The binder covers a patch where an exposed β-strand runs beside a helix, with lysines scattered around the rim. This surface belongs to a glycosyltransferase family 2 protein from Bacillota, possibly a single domain of it, and the binder is a 124-residue nanobody. All the structures and binding outcomes below come from computation, and none has been measured.

Target sequence: MSENKEPLVTTVITTYKRKPEIVKRALDSIVGQTYDNIEIFVVNDCPTDKKLIEDLKNMIASSSGDRTVHYIVVEKNGGACRARNIALEKAKGKYFACLDDDDEWLPKKIELQVRALEEHPDAVIAYCNAVIRYADIGKETVRFNKKTK

Starting nanobody: QVQLVESGGGLVQPGGSLRLSCAASGFTRSDYGIAWFRQAPGKEREGVSWLDTYFDDTTYVDSVKDRFTISRHNANNTVYLQMNMLKPEDTAIYYCAALPFNFEIRDSELFDYWGQGTQVTVSS

Predicted starting complex, target first:
């Protein structure tokens, strides 16, 4: 575990039947964040396509850099919400952020959004490890979810 | 370069115990995945136990639950499989295998690194 005093941010990409190079663009945008204390989940919701499972595994291995990346293949297809909840149950971060598998973040998005959230210590934490999204922030900003109690 | 070396196999009577060791070297990170597989004569290789070193999660195939325990000793980077209450059907070559970072993958075909195997024989 890092002894970094910055709060850990859990980030999640969920993917279903998506070309690995498209998922790579999303993953690279998280790996390249200026914020250091990130863990990354890639949740593949297609357990039946063995070729895709292997191609994603190899892409993730080559693209992870020094980041902690967890690749999960679900046991049964269940949709994006269920796939995100699998990551939430394992998440160690104070903050939780989702990135669509066909999208990308600008390099400073997590750094800036964490700074803003730390200025508001009454942030909501999701019940049963579900989080409330700050989803209406524009496409140039990082989406952050906080756990609610 | 990742290298895996198994040891600890042998001949044992039913009900006996063995501890297998997998000495791992060449990992550049502490968040790798490691597992034990086995292959009995005439059968396909099957997963036995999986260890996730980031979450410290362990998983077992149902047929060995409560009899086998996977563990890791960080100081010597060795993974163990403690096998208790051994049965003749546990007779197999046991392999340790690894992924270079944390995957929740159980299929043997997706593991990147393999040891040479160690024979476990449970005689009646």

Residues are numbered sequentially along each chain, without an antibody numbering scheme. In the starting model, the binder's CDR3 pairs its backbone with Tyr71 of the target strand and reaches over to the helix bearing Lys50 and Lys57. CDR2 lies near the target's His70 and Lys90. Each mutant changes the nanobody and is compared with the incumbent, the best design so far.

The first mutant, L99A/F103G, trims CDR3, where Leu99 grazes the target's Lys57 and Phe103 rests against Lys57 and Tyr71. It is predicted to weaken binding. The model cannot place it reliably, so any explanation is inference, but glycine probably leaves a gap where the ring lay and loosens the loop.

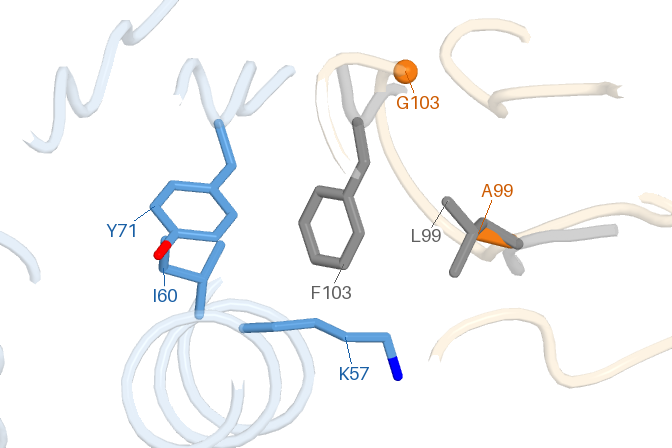
F103G and L99A near the target's Lys57, Ile60 and Tyr71, with old side chains gray, new ones orange and target residues blue. The close-ups each come from a single predicted structure, whose polar contacts are dashed; some don't hold up in repeat predictions, and the text doesn't count them.

R29F/F103E/E104K changes that same ring along with two charged residues. Arg29 in CDR1 hydrogen-bonds to the backbone of the target's Arg67, while Glu104 pairs with the strand at Tyr71, touches Ile72 and forms a salt bridge with Lys90. The mutant is predicted to weaken binding greatly. Its placement is uncertain, though a lysine facing the target's Lys90 would plausibly turn attraction into repulsion.

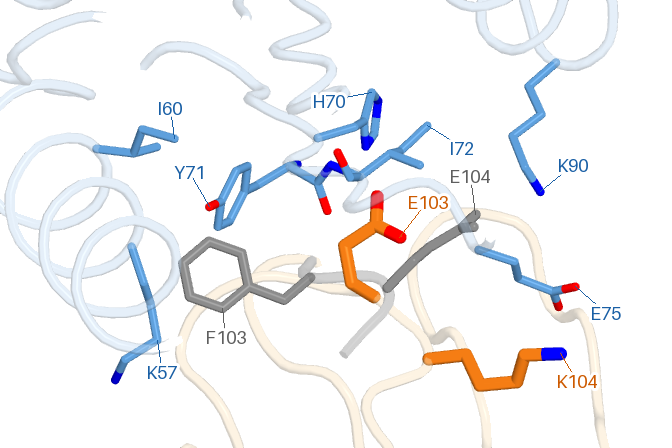
F103E and E104K with the target's Lys57, Tyr71, Ile72 and Lys90.

D52N/D112Q neutralizes two aspartates: Asp52 in CDR2 has no lasting target contact, and Asp112 in CDR3 pairs with the target's Lys57. Predicted binding weakens, and no dependable complex emerges. Loss of the salt bridge is the natural suspect.

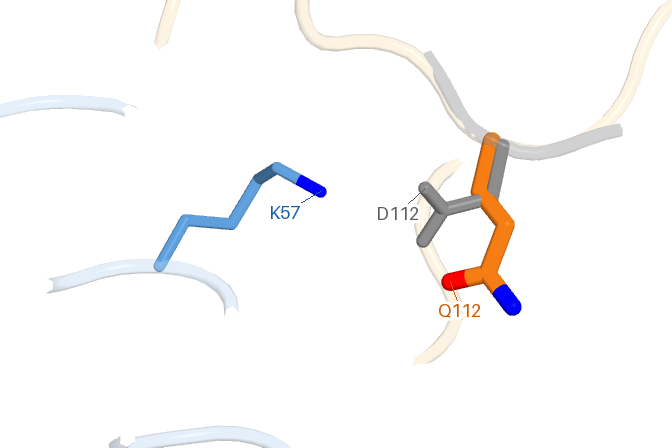
D112Q beside the target's Lys57.

F101W/F103Y enlarges two CDR3 rings, Phe101 against the target's Ile60 and Ala61, and Phe103 against Lys57 and Tyr71. This is predicted to weaken binding and leaves the docking unresolved. Either larger ring may fit poorly.

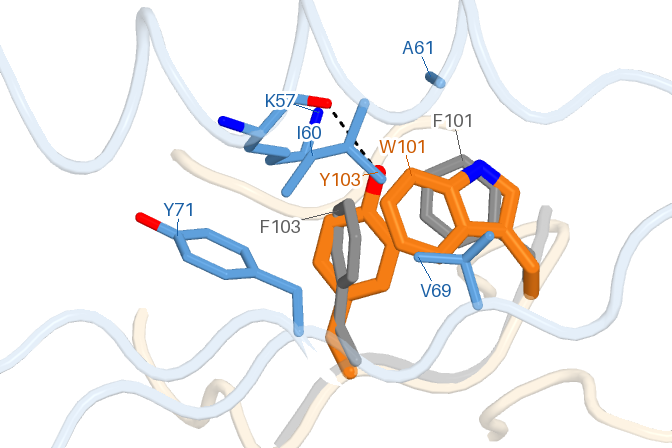
F101W and F103Y among the target's Lys57, Ile60, Ala61 and Tyr71.

R29W/D107Q/L110K combines another replacement of Arg29 with changes facing the helix. There Asp107 forms a salt bridge with the target's Lys50, and Leu110 touches Glu54 while its backbone hydrogen-bonds to Lys57. A large weakening of binding is predicted. No new contacts can be trusted, but removing an acid and adding a base probably suits these lysines badly.

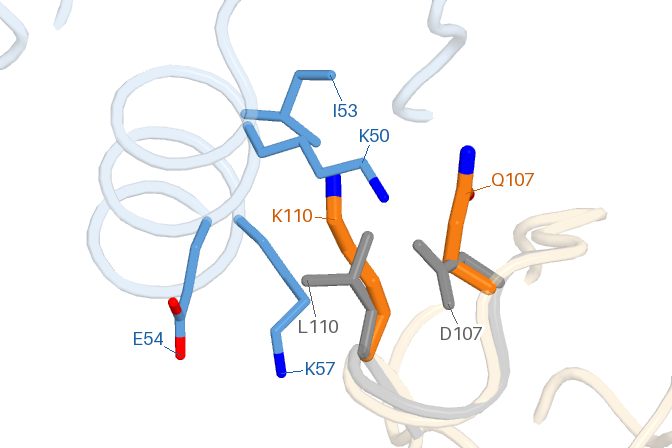
L110K and D107Q along the target's Lys50, Ile53, Glu54 and Lys57.

L99G/F101L shrinks Leu99, at the edge of the target's Lys57, and Phe101, over Ile60 and Ala61. The pair is predicted to weaken binding sharply, with no settled position on the target. A floppier loop and a smaller packing surface could both contribute.

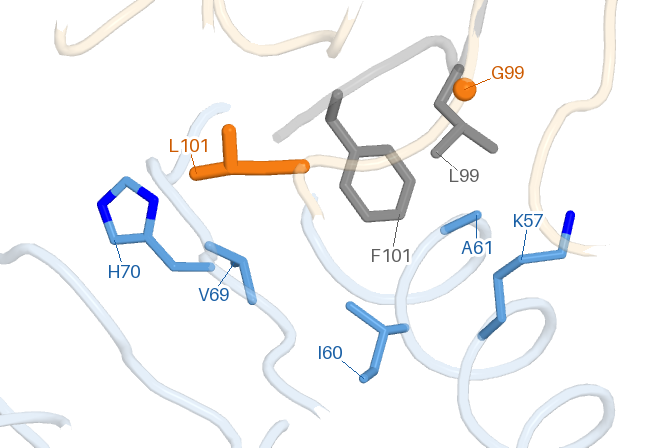
F101L and L99G near the target's Lys57, Ile60 and Ala61.

R29S/Y54M/N102F alters every CDR. Besides Arg29's backbone link, it involves Tyr54, which hydrogen-bonds to the target's Glu39 and Lys92 and lies against Thr68 and His70, and Asn102, which bonds to His70 and the Tyr71 backbone. Binding is predicted to be much weaker. The geometry is unclear, but neither methionine nor phenylalanine can reproduce the old side-chain hydrogen bonds.

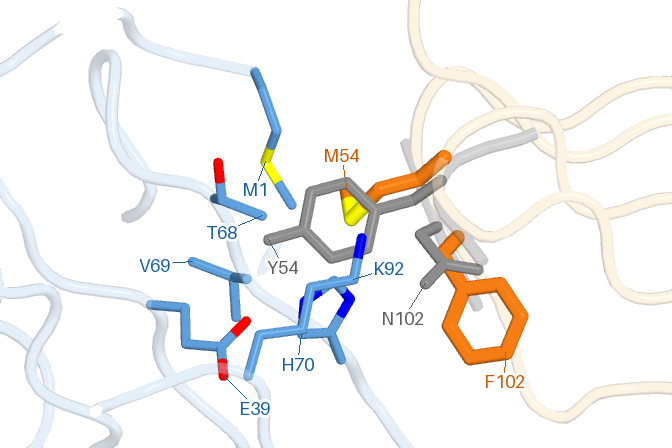
Y54M and N102F with the target's Glu39, Thr68, His70 and Lys92.

In D31N/F101I/I105K, the outgoing Asp31 of CDR1 brushes the target's Thr68, Phe101 covers Ile60 and Ala61, and Ile105 makes no regular contact. The mutant is predicted to weaken binding and yields no trustworthy complex. The lost ring or the more positive charge may be responsible.

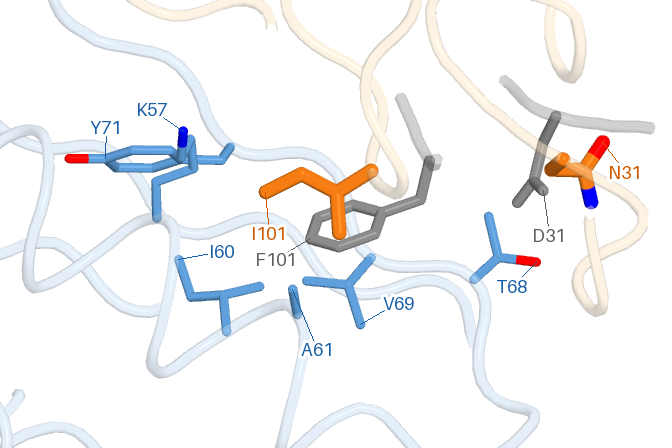
F101I and D31N near the target's Ile60, Ala61 and Thr68.

R29G/Y54W/N102D returns to Arg29, bonded to the target's Arg67, and to Tyr54 and Asn102, both against His70. It is predicted to weaken binding substantially. With the binding mode undetermined, one can only suggest that tryptophan's bulk or aspartate's charge is awkward beside the strand.

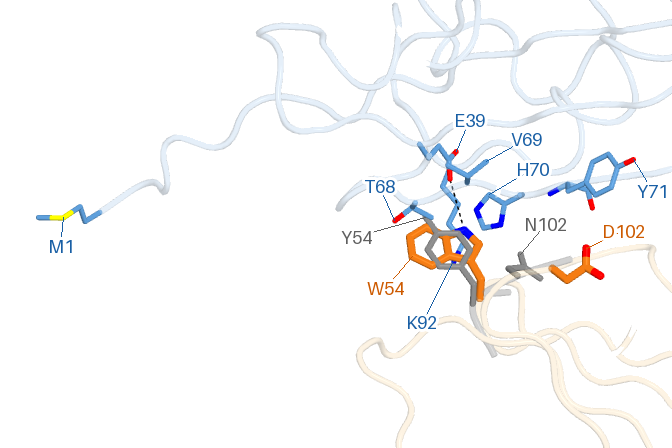
Y54W and N102D around the target's Glu39, His70 and Tyr71.

R29H/Y54E/F55Y again changes Arg29 and Tyr54, now with Phe55, which nestles among the target's Phe41, His70, Lys90 and Lys92. The prediction is far weaker binding, without a reliable arrangement. Glutamate at 54 would give up ring packing and could repel the target's Glu39.

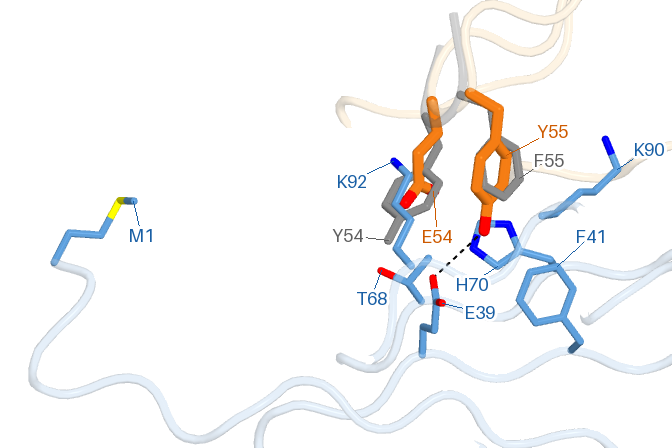
F55Y and Y54E by the target's Glu39, Phe41, His70 and Lys90.

G33Y/I105V/L110F changes Gly33 of CDR1 and Ile105, neither in sustained contact, and Leu110, which touches the target's Glu54 and Lys57. It is predicted to strengthen binding and becomes the incumbent. Phe110 lies against the target's Lys50 and Ile53, keeping the backbone bond to Lys57, and the binder's Glu109 gains a salt bridge with Lys50. Against that, Asn102 loses its bond to the target's His70, and Asp112 approaches the like-charged Glu54. Better coverage of the helix may help, although Tyr33 and Val105, still out of contact, could be shaping the loops.

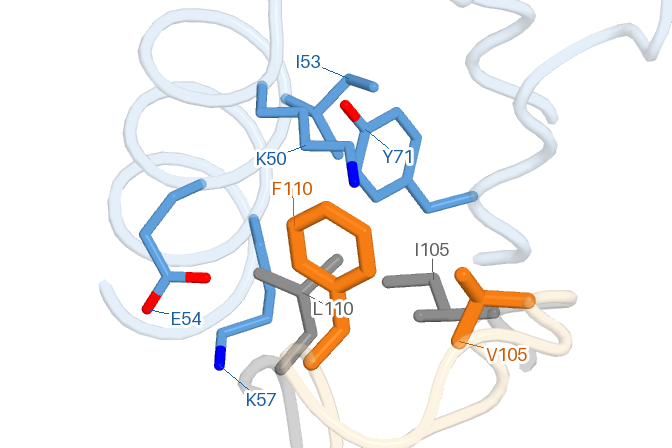
L110F and I105V with the target's Lys50, Ile53, Glu54 and Lys57.

Y54A/N102Q/F110H replaces Tyr54 and Asn102, both on the target's His70, and the new Phe110 on Lys50 and Ile53. This is predicted to weaken binding severely. The model finds no convincing fit, perhaps because packing is reduced at both strand and helix.

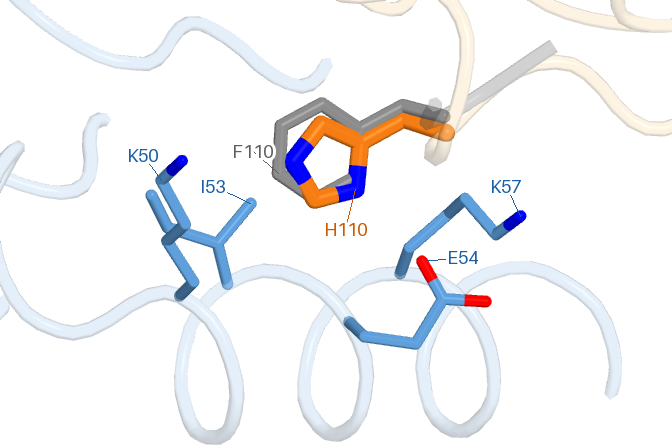
F110H facing the target's Lys50, Ile53, Glu54 and Lys57.

E109S/F110L removes the Glu109 salt bridge to the target's Lys50 and the neighboring ring. Predicted binding is essentially unchanged, so the incumbent stays. Ser109 makes no persistent contact, Leu110 returns to the target's Glu54, and Arg29 picks up a hydrogen bond to Ser64. The ring and salt bridge thus seem dispensable here, which hints that Tyr33 or Val105 contributed to the earlier gain.

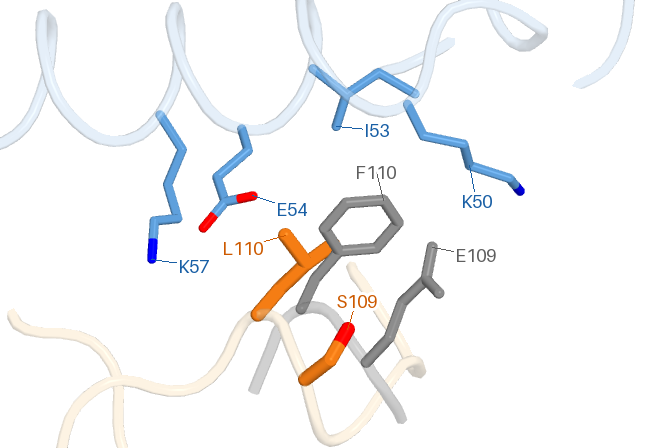
F110L and E109S near the target's Lys50, Ile53 and Glu54.

D52N/F101Y changes Asp52, still without a contact, and Phe101, now against the target's Lys57, Ile60, Ala61 and Tyr71. The pair is predicted to strengthen binding greatly and takes over as incumbent. The nanobody shifts, and Tyr101 settles on the target's Thr68 and His70. Along the strand, the binder's Asn102 bonds to the backbone of Val69, Glu104 extends its backbone pairing to Val73, and Val105 touches Val73. Arg29 loses its target hydrogen bonds, and Tyr54 loses its bond to Glu39.

Longer strand pairing is a plausible source of the gain, and tyrosine's hydroxyl may favor the more polar site. Asn52 makes no contact but cannot be denied a share. Its presence here also points to D112Q as the likelier liability in D52N/D112Q.

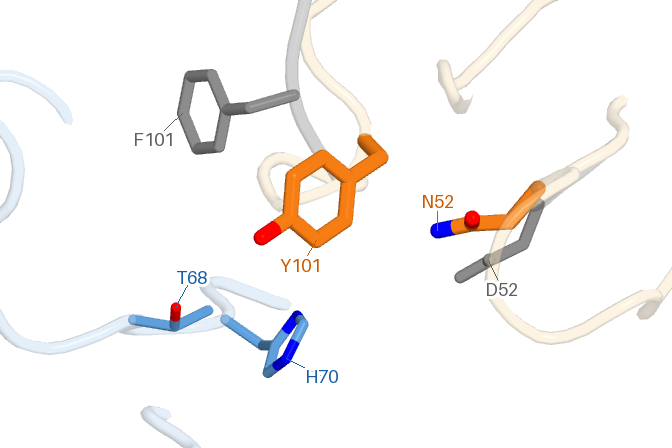
F101Y and D52N with the target's Thr68 and His70.

R29H/L99V/E109D alters the now detached Arg29, Leu99 at the fringe of the target's Lys57, and Glu109 on Lys50. It is predicted to strengthen binding and is carried forward. Asp109 keeps the salt bridge, His29 and Val99 stay clear of the target, and Tyr54 and Phe55 stop packing against the target's Lys92. These contacts do not explain the gain.

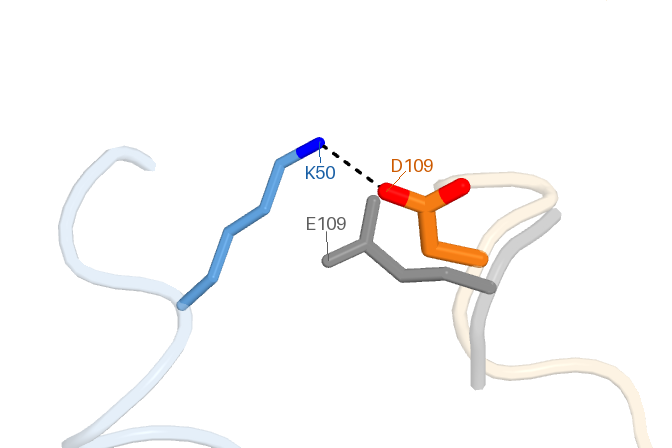
E109D beside the target's Lys50.

D57I/E104D/F110G changes both binder acids paired with the target's Lys90, Asp57 in CDR2 and the strand-bound Glu104, as well as Phe110 on Lys50, Ile53 and Glu54. Binding is predicted to weaken dramatically, and the placement becomes doubtful. Isoleucine cannot form a salt bridge, aspartate may fall short, and glycine would uncover the helix.

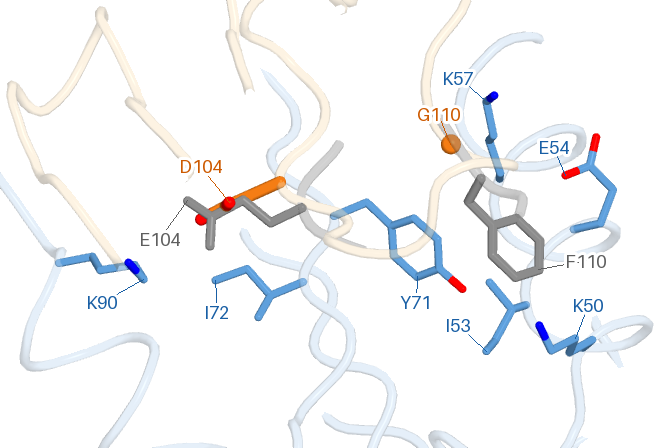
E104D and F110G with the target's Lys50, Ile53, Tyr71 and Lys90.

N102T/R106K/F110L replaces Asn102, bonded to the target's Val69 and Tyr71, Arg106, salt-bridged to Glu75, and Phe110 on the helix. The predicted effect on binding is negligible, and the incumbent is retained. Thr102 keeps the Tyr71 backbone pairing but loses the Val69 bond, and Lys106 touches Glu75 without the salt bridge. Leu110 covers the target's Ile53 and Glu54, and Phe103 also reaches Ile53. Preserved strand pairing and hydrophobic cover appear to be enough.

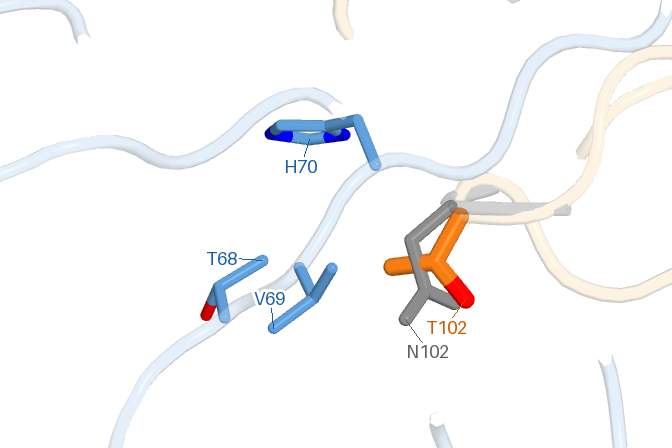
N102T near the target's Thr68, Val69 and His70.

Y101Q/D107T/D109V removes the ring on the target's Thr68 and His70 and both acids paired with Lys50. It is predicted to weaken binding greatly. No well-defined complex remains, and lost packing and lost charge pairing are both credible causes.

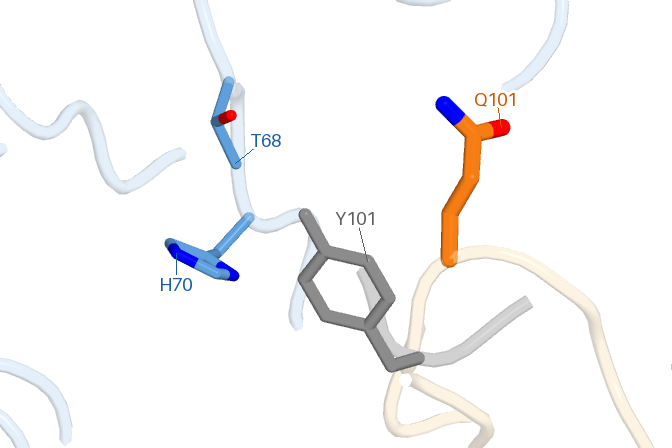
Y101Q beside the target's Thr68 and His70.

The best design overall therefore carries R29H/G33Y/D52N/L99V/F101Y/I105V/E109D/L110F. It has a confidently modelled interface and is predicted to bind far more strongly than the starting nanobody.

Final sequence: QVQLVESGGGLVQPGGSLRLSCAASGFTHSDYYIAWFRQAPGKEREGVSWLNTYFDDTTYVDSVKDRFTISRHNANNTVYLQMNMLKPEDTAIYYCAAVPYNFEVRDSDFFDYWGQGTQVTVSS

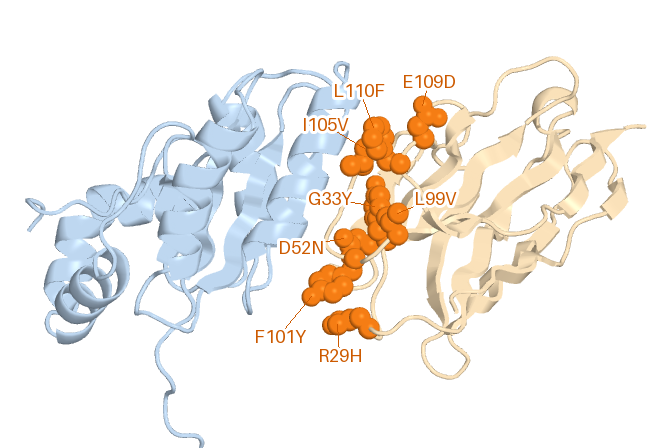
The whole final complex, with the target pale blue, the binder pale orange and side chains that differ from the start as orange spheres.

Because every mutant combines substitutions, individual preferences remain inferences. The predictions favor a CDR3 whose backbone pairs with the target's Tyr71 and Val73 through binder positions 102 and 104, with a small polar side chain, asparagine or threonine, at 102. They favor aromatic rings around the strand: the binder's Tyr54, Phe55 and Tyr101 at the target's His70, and Phe103 between Tyr71 and Lys57. The target's Ile53 suits hydrophobic cover from binder Val105 and from phenylalanine or leucine at 110.

The target's lysines are best met by acids, with binder Asp57 and Glu104 at Lys90, Asp112 at Lys57, and Asp107 at Lys50, where the acid at 109 looks more optional. A basic residue at 106 suits the target's Glu75. The predictions disfavor combinations that strip these rings, put glycine in CDR3, remove the main acids or point new positive charges toward the target's lysines.